# Mutating an antibody Fv against a Microviridae nonstructural protein

Target, a nonstructural protein from Microviridae sp. (residues unprefixed): MKLRIYTVYDSKAEAFLPPFNAGNDALAVRSCADCLKEDTHPFARHPDDYTLFKLGEWDDTTAVYELVTPPRNLGIIGSFGDPVDSIHRIVPMKGAA

Starting Fv (heavy chain H:, light chain L:, each numbered sequentially): VH: QVQLVQSGAEVKKPGSSVKVSCKASGGNFLGGRISWVRQAPGQGLEWMGWILMILDKANYAQKFQGRVIITADESSNTAYMELNSLKSEDTAVYYCAKAPQPLPGKKKKRVGPALSIWGQGTMVTVSS VL: DIVLTQTPLSLPVSLGDQASISCRSSQSLLGSNGTNYLHWYLQKPGQSPKLLIYKGSNRFSGVPDRFSGSGSGTDFTLKISRVEAEDLGVYFCSQNNFRRPATFGAGTKLELK

Co-folded model of the target and the binder:
């Protein structure tokens, strides 16, 4: 089985956060997007400052990393969340009441 | 540096559909969103929707909900905007646009979410 | 929806004049992080919009320093200290943040008298 390896660049610290694994790119993006739902989370408080990168894969049968060079930019985490203004709600019963 | 190249001009009849393509080159297609914005002749800019390419997840302005479909094809680095049930008031230039992705080690302020990368535009004319 | 109201809609000038364009928002564009999510574009005839100013007051790369943005919250101003021929066209203010899709002002046409 191959796990995919990700990290987050903190532009204020000018450093990458510790790497993490996810099953695929969509799961990594969703994990970061979930942090935007918590107003106190650094990703939500500083939506300009954090960028998700893919570093490569790790094979659990060989213990070998297969890195991508350069790391692949998956986008600013602040942009991963769903729209928040009223025009983004297609079904009014969710957010209109 | 990402460049966006759009498909050519189209002339359509009322009631038909148009599908405009937006090919990204020179950068990471999956990073961030592609937005679609139109401009009727002599008028301002109107946001239609966007797609978060890595999730293949589109969101639409309420005005276009039910008529517009925005998709992405990772294998060709191309986003598409399809507008159905065309009317004469849909005559416009259609743009795709994107915010830039930051590079590690750069100390400049972040431009995003501002749309600094624009396709050349696609004129769609709807006439009987 | 956030409405952006630009004034004036037409701004006749002579070359070398100062120009000032106002953008008023129906809601505050100041984020909790202290950022104003208001941007300015120039569109010349037959061209795509070009970003001039992002996040209230930051000049985009390659934009001359005769352009400046100011304001906060609901009231924003774009100023051109000395208008040059290449500055003629339509100026749009726009708002978006990472989660709020763009809306645009109606535009201000900067044109020769």
């Amino acid at each position: 089985m191959k796990l995919r390896i990700y990290t987050v660049y903190d532009s204020k610290a000018e450093a990458f956060l510790p790497p993490f694994n996810a099953g695929n790119d969509a799961l990594a993006v969703r994990s970061c997007a979930d942090c935007l739902k918590e107003d106190t989370h650094p990703f939500a408080r500083h939506p300009d400052d954090y960028t998700l990168f893919k570093l490569g894969e790790w094979d659990d049968t060989t213990a070998v990393y297969e890195l991508v060079t350069p790391p692949r930019n998956l986008g600013i985490i602040g942009s991963f969340g769903d729209p928040v203004d009223s025009i983004h709600r297609i079904v009014p019963m969710k957010g209109a009441a | 540096q990402v460049q966006l190249v759009q498909s050519g001009a189209e002339v359509k009849k009322p009631g038909s559909s148009v599908k405009v393509s937006c090919k990204a080159s020179g950068g990471n297609f999956l990073g961030g969103r592609i937005s679609w914005v139109r401009q009727a002749p002599g008028q301002g800019l109107e946001w239609m929707g966007w797609i978060l390419m890595i999730l293949d997840k589109a969101n639409y302005a309420q005005k276009f909900q039910g008529r517009v479909i925005i998709t992405a094809d990772e294998s060709s680095n191309t986003a598409y905007m399809e507008l159905n049930s065309l009317k004469s008031e849909d005559t416009a230039v259609y743009y795709c646009a994107k915010a830039p992705q930051p590079l590690p080690g750069k100390k400049k302020k972040r431009v995003g979410p501002a749309l600094s990368i624009w396709g050349q535009g696609t004129m769609v004319t709807v006439s009987s | 929806d956030i409405v952006l109201t630009q004034t004036p809609l037409s701004l006749p000038v002579s070359l070398g004049d100062q120009a000032s364009i106002s953008c008023r928002s129906s809601q505050s564009l100041l984020g909790s992080n202290g950022t104003n999510y208001l941007h300015w574009y120039l569109q010349k005839p037959g061209q795509s919009p070009k970003l001039l100013i992002y996040k209230g007051s930051n000049r985009f790369s390659g934009v001359p320093d005769r352009f400046s943005g100011s304001g906060s919250g609901t009231d924003f101003t774009l100023k051109i200290s000395r208008v040059e021929a290449e500055d003629l066209g339509v100026y749009f203010c726009s708002q978006n943040n990472f989660r709020r899709p763009a809306t645009f002002g109606a535009g201000t046409k900067l044109e020769l008298k």

All structures and binding changes here are computed predictions, not measurements.

## Trial 1: H:G112->I, L:R99->I, L:P101->I

Problem: In CDR-H3, H:G112 grazes D48. In CDR-L3, L:R99 hydrogen-bonds to the backbones of D82 and V84, and L:P101 packs against I87. How does isoleucine at all three positions affect the bound state?

Solution: The bound state is predicted to be greatly destabilised, so the starting design remains the baseline. No reliable pose emerges to show why. Replacing glycine and proline may reshape the loops, but no single mutation can be blamed.

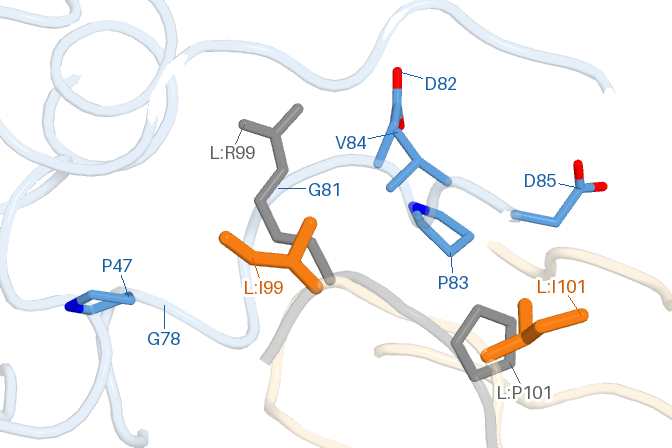
L:R99->I and L:P101->I with target P47, D82 and V84; in close-ups, old side chains are gray, new ones orange and target residues blue. Only one of the repeated predictions is pictured each time, with dashes for its possible hydrogen bonds; the text counts only contacts that most of the models share.

## Trial 2: L:Y37->A, L:R99->W, L:P101->H

Problem: L:Y37 in CDR-L1 brushes P47 and D48, while L:R99 holds the D82 and V84 backbones and L:P101 meets I87. Do these mutations make a weaker binder?

Solution: Yes, a far weaker one in the prediction, and the baseline stays. The pose is again too uncertain to reveal a cause.

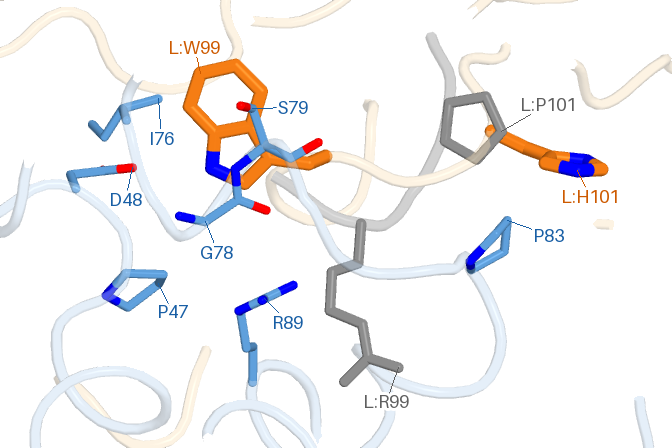
L:R99->W and L:P101->H with target P47, D48, P83 and R89.

## Trial 3: H:R33->T, H:Q101->L, L:F98->L

Problem: H:R33 in CDR-H1 hydrogen-bonds to the S79 backbone, and H:Q101 in CDR-H3 rests on N73. L:F98 in CDR-L3 covers P47, D48, I76, G78 and S79. Is binding enhanced by this variant?

Solution: No, predicted binding is essentially unaltered, and the mutations are dropped. H:T33 only skims S79, H:L101 still meets N73, and L:L98 keeps every partner except P47. New packing by L:Y37 and H:P113 around D48 may offset the losses.

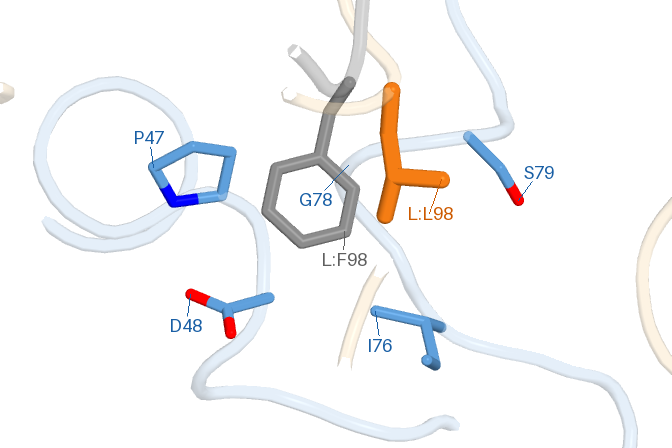
L:F98->L with target P47, D48, I76, G78 and S79.

## Trial 4: L:R99->L

Problem: L:R99 packs on V84 besides making its two backbone hydrogen bonds. Comment on whether leucine here favours or disfavours binding.

Solution: It is predicted to do neither, so arginine stays. Leucine gives up those contacts and settles against target L36 and P47, apparently a fair exchange. Losing the arginine is therefore unlikely to explain trials 1 and 2 by itself.

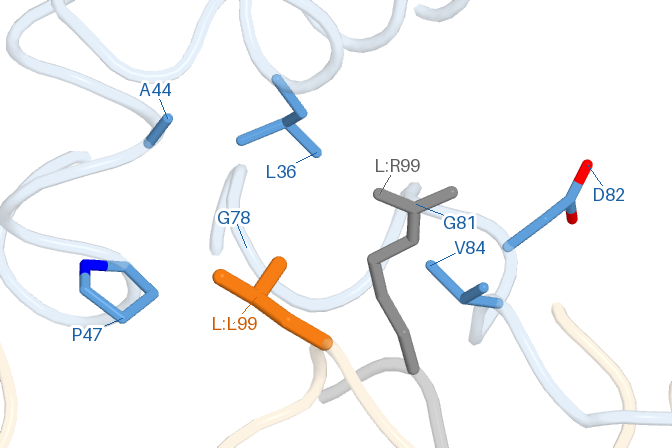
L:R99->L with target L36, P47, D82 and V84.

## Trial 5: L:P101->H

Problem: L:P101 lies against I87. How would you characterise the impact of histidine alone on the bound state?

Solution: The modelled bound state is about as stable as before, and the baseline stands. Histidine packs on P83 instead, trading one nonpolar contact for another. The result of trial 2 thus points to its other mutations or to the combination.

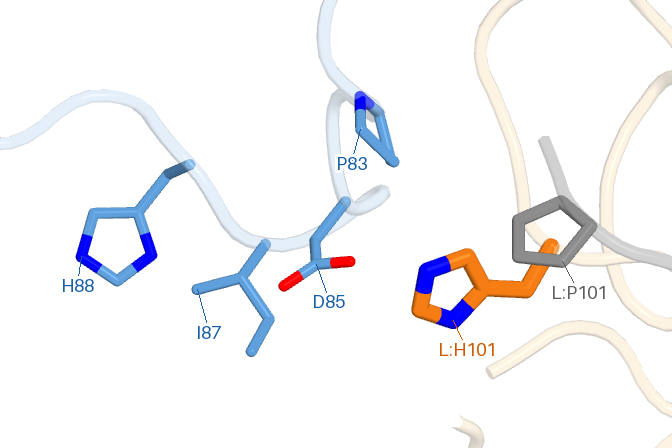
L:P101->H with target P83, D85, I87 and H88.

## Trial 6: H:R110->N

Problem: H:R110 in CDR-H3 leans on S11 without forming a salt bridge. Does asparagine make this a weaker binder?

Solution: Not weaker; it is predicted to be stronger, and it becomes the baseline. H:N110 hydrogen-bonds to the D48 backbone. Elsewhere, H:G32 gains a backbone bond to target L74 and L:Y37 packs on D48, though H:P102 leaves T51. A short amide probably fits this polar spot better than a long, flexible cation.

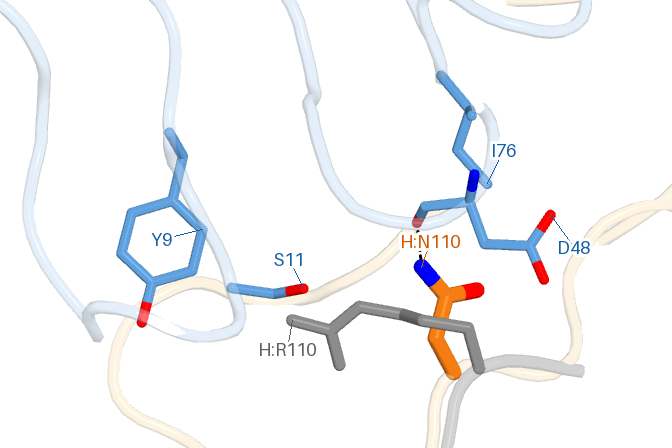
H:R110->N with target Y9, S11, D48 and I76.

## Trial 7: L:Y37->K

Problem: L:Y37 now both packs against D48 and hydrogen-bonds to it. Is binding enhanced by lysine here?

Solution: No, predicted binding is diminished, so tyrosine stays. Lysine forms a salt bridge with D48, but the ring's packing is gone. L:K55 already pairs with that aspartate, so a second positive charge may add too little to compensate.

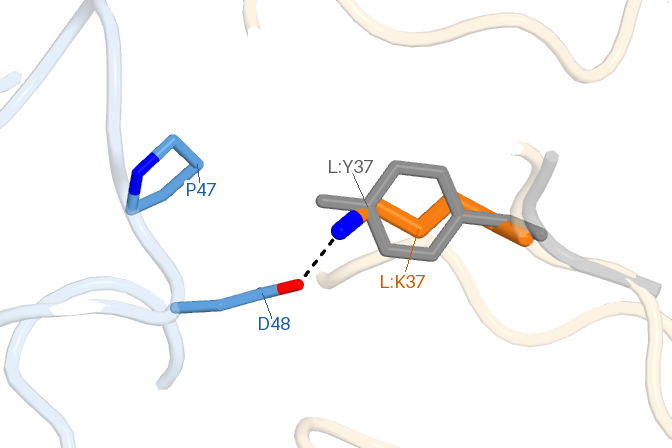
L:Y37->K with target P47 and D48.

## Trial 8: H:I54->W, H:L55->I, L:R100->E

Problem: In CDR-H2, H:I54 packs on target D25, V29 and L74, and H:L55 on A26 and V29. L:R100 in CDR-L3 just reaches D85. Do these mutations favour or disfavour binding?

Solution: They strongly disfavour predicted binding and are discarded. H:W54 exchanges D25 for R72, H:I55 adds R30, and L:E100 meets P83. L:R99 loses its bond to D82, while framework H:E74 comes near the like-charged D25. Extra bulk beside the target's helix or added negative charge near its acidic loop could be responsible, but neither is isolated.

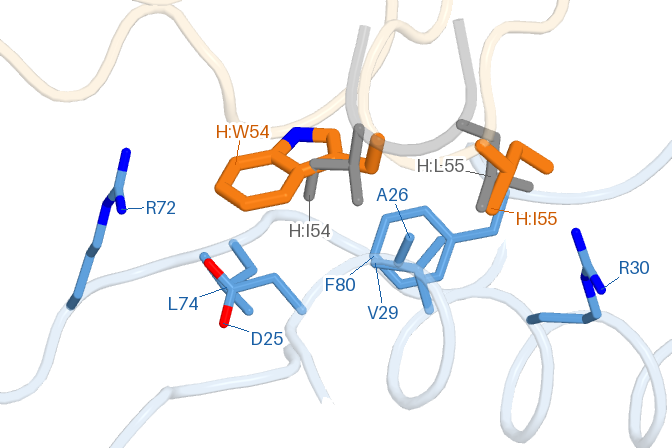
H:I54->W and H:L55->I with target D25, A26, V29, R30, R72 and L74.

## Trial 9: H:I54->K

Problem: H:I54 touches the acidic D25 as well as the target's nonpolar V29 and L74. What does lysine do to the bound state?

Solution: The bound state is destabilised in the prediction, so isoleucine stays. Lysine gains a salt bridge to D25 but loses target L74. H:N28 also loses its bond to N73, and H:E74 again approaches D25. Hydrophobic fit seems to matter more here than charge pairing.

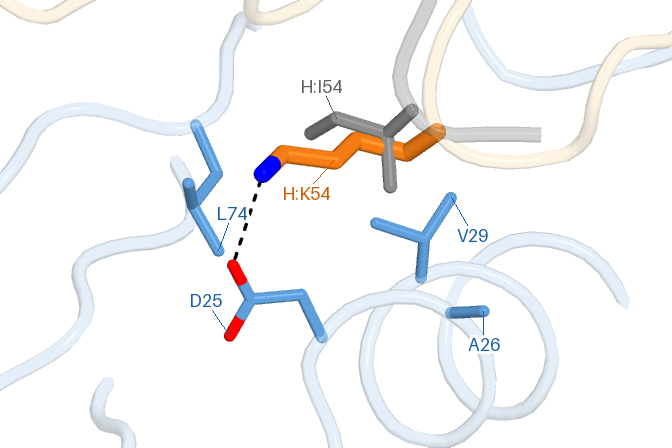
H:I54->K with target D25, A26, V29 and L74.

## Trial 10: H:L52->M

Problem: H:L52 in CDR-H2 rests against F80. Does methionine weaken binding?

Solution: Predicted binding is not weaker, just about equivalent, and leucine is kept. Methionine also packs on F80, suggesting that either medium-sized nonpolar side chain suits the ring. A backbone bond from H:G105 to Y9 disappears at no evident cost.

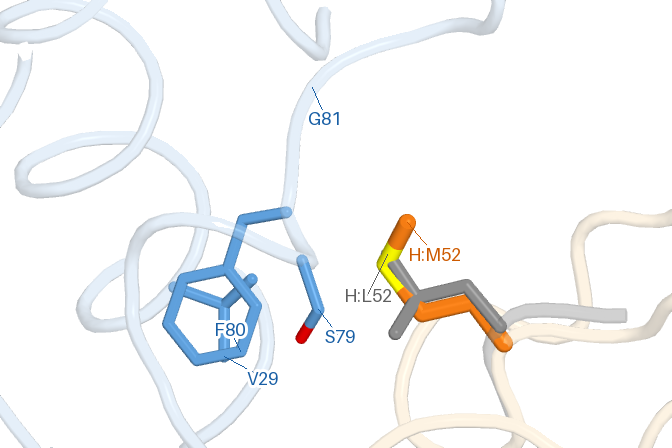
H:L52->M with target V29, S79, F80 and G81.

## Trial 11: H:L30->Y

Problem: H:L30 in CDR-H1 makes only glancing contact with target R72 and L74. Is binding enhanced by tyrosine?

Solution: Yes, predicted binding is enhanced, and this becomes the baseline. Tyrosine packs against both residues and hydrogen-bonds to D25. Its ring probably fills space that leucine leaves open while placing a hydroxyl beside the acid. L:N33 also gains a bond to D48, and H:G105 loses its bond to Y9.

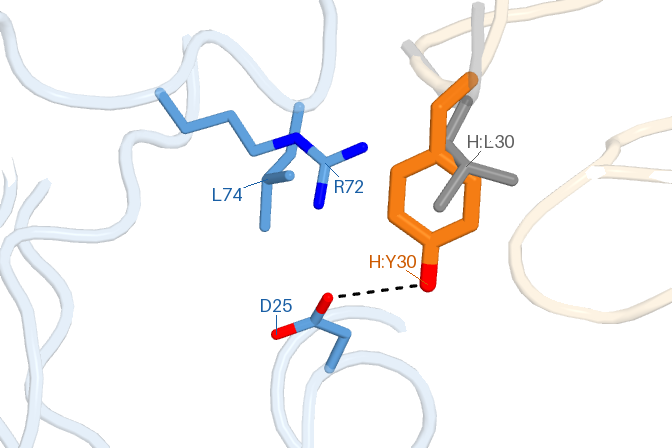
H:L30->Y with target D25, R72 and L74.

## Trial 12: H:Y30->P, H:L52->R, H:N110->L

Problem: H:Y30 spans target D25, R72 and L74, H:L52 meets F80, and H:N110 bonds to the D48 backbone. Comment on whether these mutations favour binding.

Solution: They are predicted to disfavour it greatly, and the baseline holds. H:R52 gains a salt bridge to D82 and backbone bonds to F80 and G81. However, H:P30 hardly reaches R72, and H:L110 merely packs on S11. Undoing two earlier gains plausibly explains the fall, though the arginine's own effect is unknown.

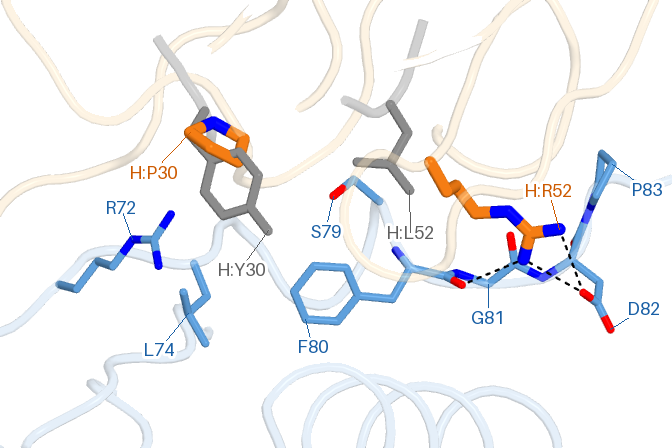
H:L52->R and H:Y30->P with target R72, L74, F80, G81 and D82.

## Trial 13: L:F98->Y

Problem: L:F98 lies across P47, D48, I76, G78 and S79. How does adding a hydroxyl affect the bound state?

Solution: The computed bound state is essentially unaltered in stability, so the baseline keeps phenylalanine. Tyrosine retains the packing and hydrogen-bonds to D48, but L:N33 loses its own bond there. One donor may simply be replacing another.

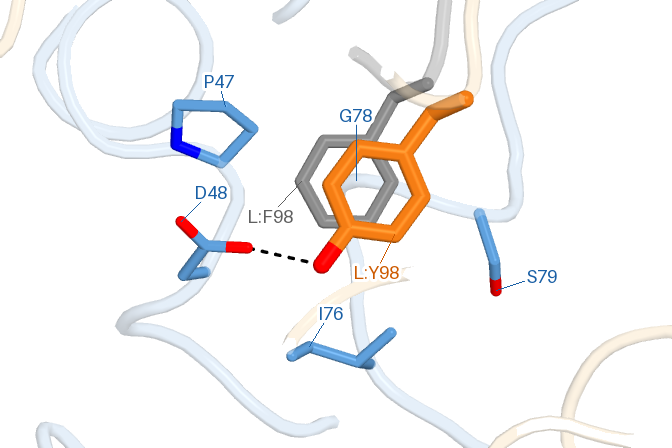
L:F98->Y with target P47, D48, I76, G78 and S79.

## Trial 14: H:N28->D

Problem: H:N28 in CDR-H1 hydrogen-bonds to the N73 backbone. Does aspartate make a weaker binder?

Solution: No, a roughly equivalent one by prediction, and the baseline is unchanged. Aspartate loses the bond and only brushes R72 and N73. H:Q101 forms new hydrogen bonds to N73, which may compensate.

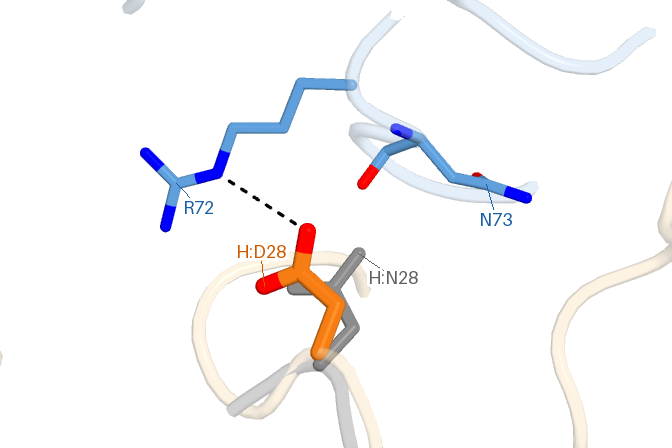
H:N28->D with target R72 and N73.

## Trial 15: H:A58->T, H:L103->Q, L:F98->Y

Problem: Neither H:A58 in CDR-H2 nor H:L103 in CDR-H3 consistently touches the target, while L:F98 covers the patch around D48 and I76. Is binding enhanced by this variant?

Solution: Yes, predicted binding is enhanced, and all three mutations enter the baseline. H:T58 makes no steady contact, H:Q103 grazes N73, and L:Y98 bonds to D48. L:N33 switches from D48 to the R45 backbone. L:F98->Y alone is neutral, so the gain appears to need one or both heavy-chain mutations, whose sparse contacts do not explain it.

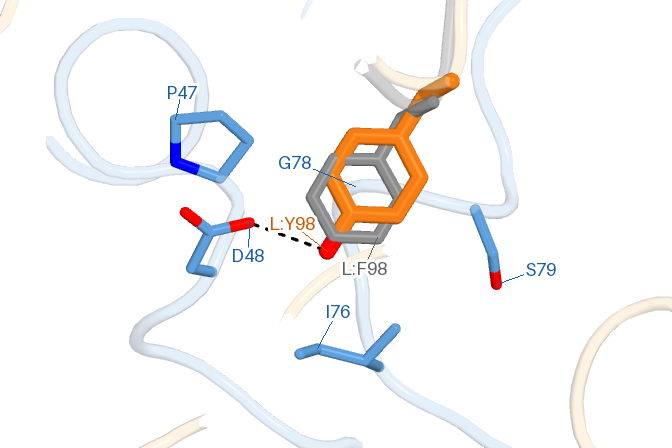
L:F98->Y with target P47, D48, I76, G78 and S79.

## The final design

The best design overall carries H:L30->Y, H:A58->T, H:L103->Q, H:R110->N and L:F98->Y. It is predicted to bind far better than the start, with a confidently modelled interface.

Final Fv: VH: QVQLVQSGAEVKKPGSSVKVSCKASGGNFYGGRISWVRQAPGQGLEWMGWILMILDKTNYAQKFQGRVIITADESSNTAYMELNSLKSEDTAVYYCAKAPQPQPGKKKKNVGPALSIWGQGTMVTVSS VL: DIVLTQTPLSLPVSLGDQASISCRSSQSLLGSNGTNYLHWYLQKPGQSPKLLIYKGSNRFSGVPDRFSGSGSGTDFTLKISRVEAEDLGVYFCSQNNYRRPATFGAGTKLELK

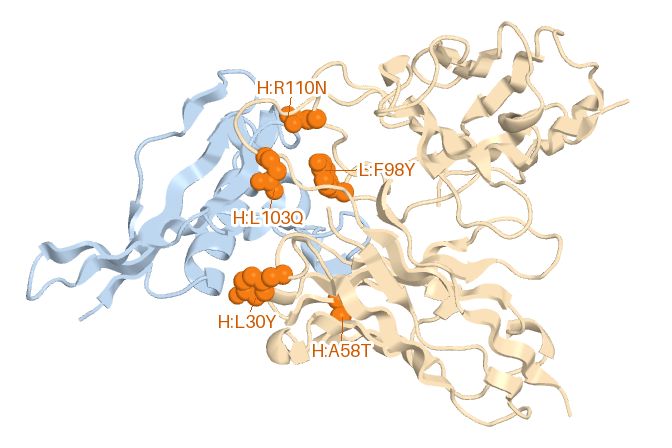
The final complex, with the target pale blue, the binder pale orange and side chains that differ from the start as orange spheres.

## What this target wants

Around D48, the predictions favour a mixture of packing and hydrogen bonding: a short amide at H:110 and tyrosine at L:37, alongside the salt bridge from L:K55. L:98 needs to cover the neighbouring I76, G78 and S79. Phenylalanine and tyrosine serve about equally, and leucine is tolerated in one combination.

On the surface formed by target D25, A26, V29 and L74, they favour tyrosine at H:30 and isoleucine at H:54, with H:L55 alongside. F80 accepts leucine or methionine at H:52. Other contacts persist without being tested: H:P104 on Y9, F16 and F53, H:W50 on P83, and H:K57 with D82.

The predictions argue against trading good packing for a salt bridge, as lysine does at H:54 and L:37. They also suggest caution in changing L:99 and L:101 together. Each tolerates a single substitution, but both triple variants that alter the pair lose a reliable pose.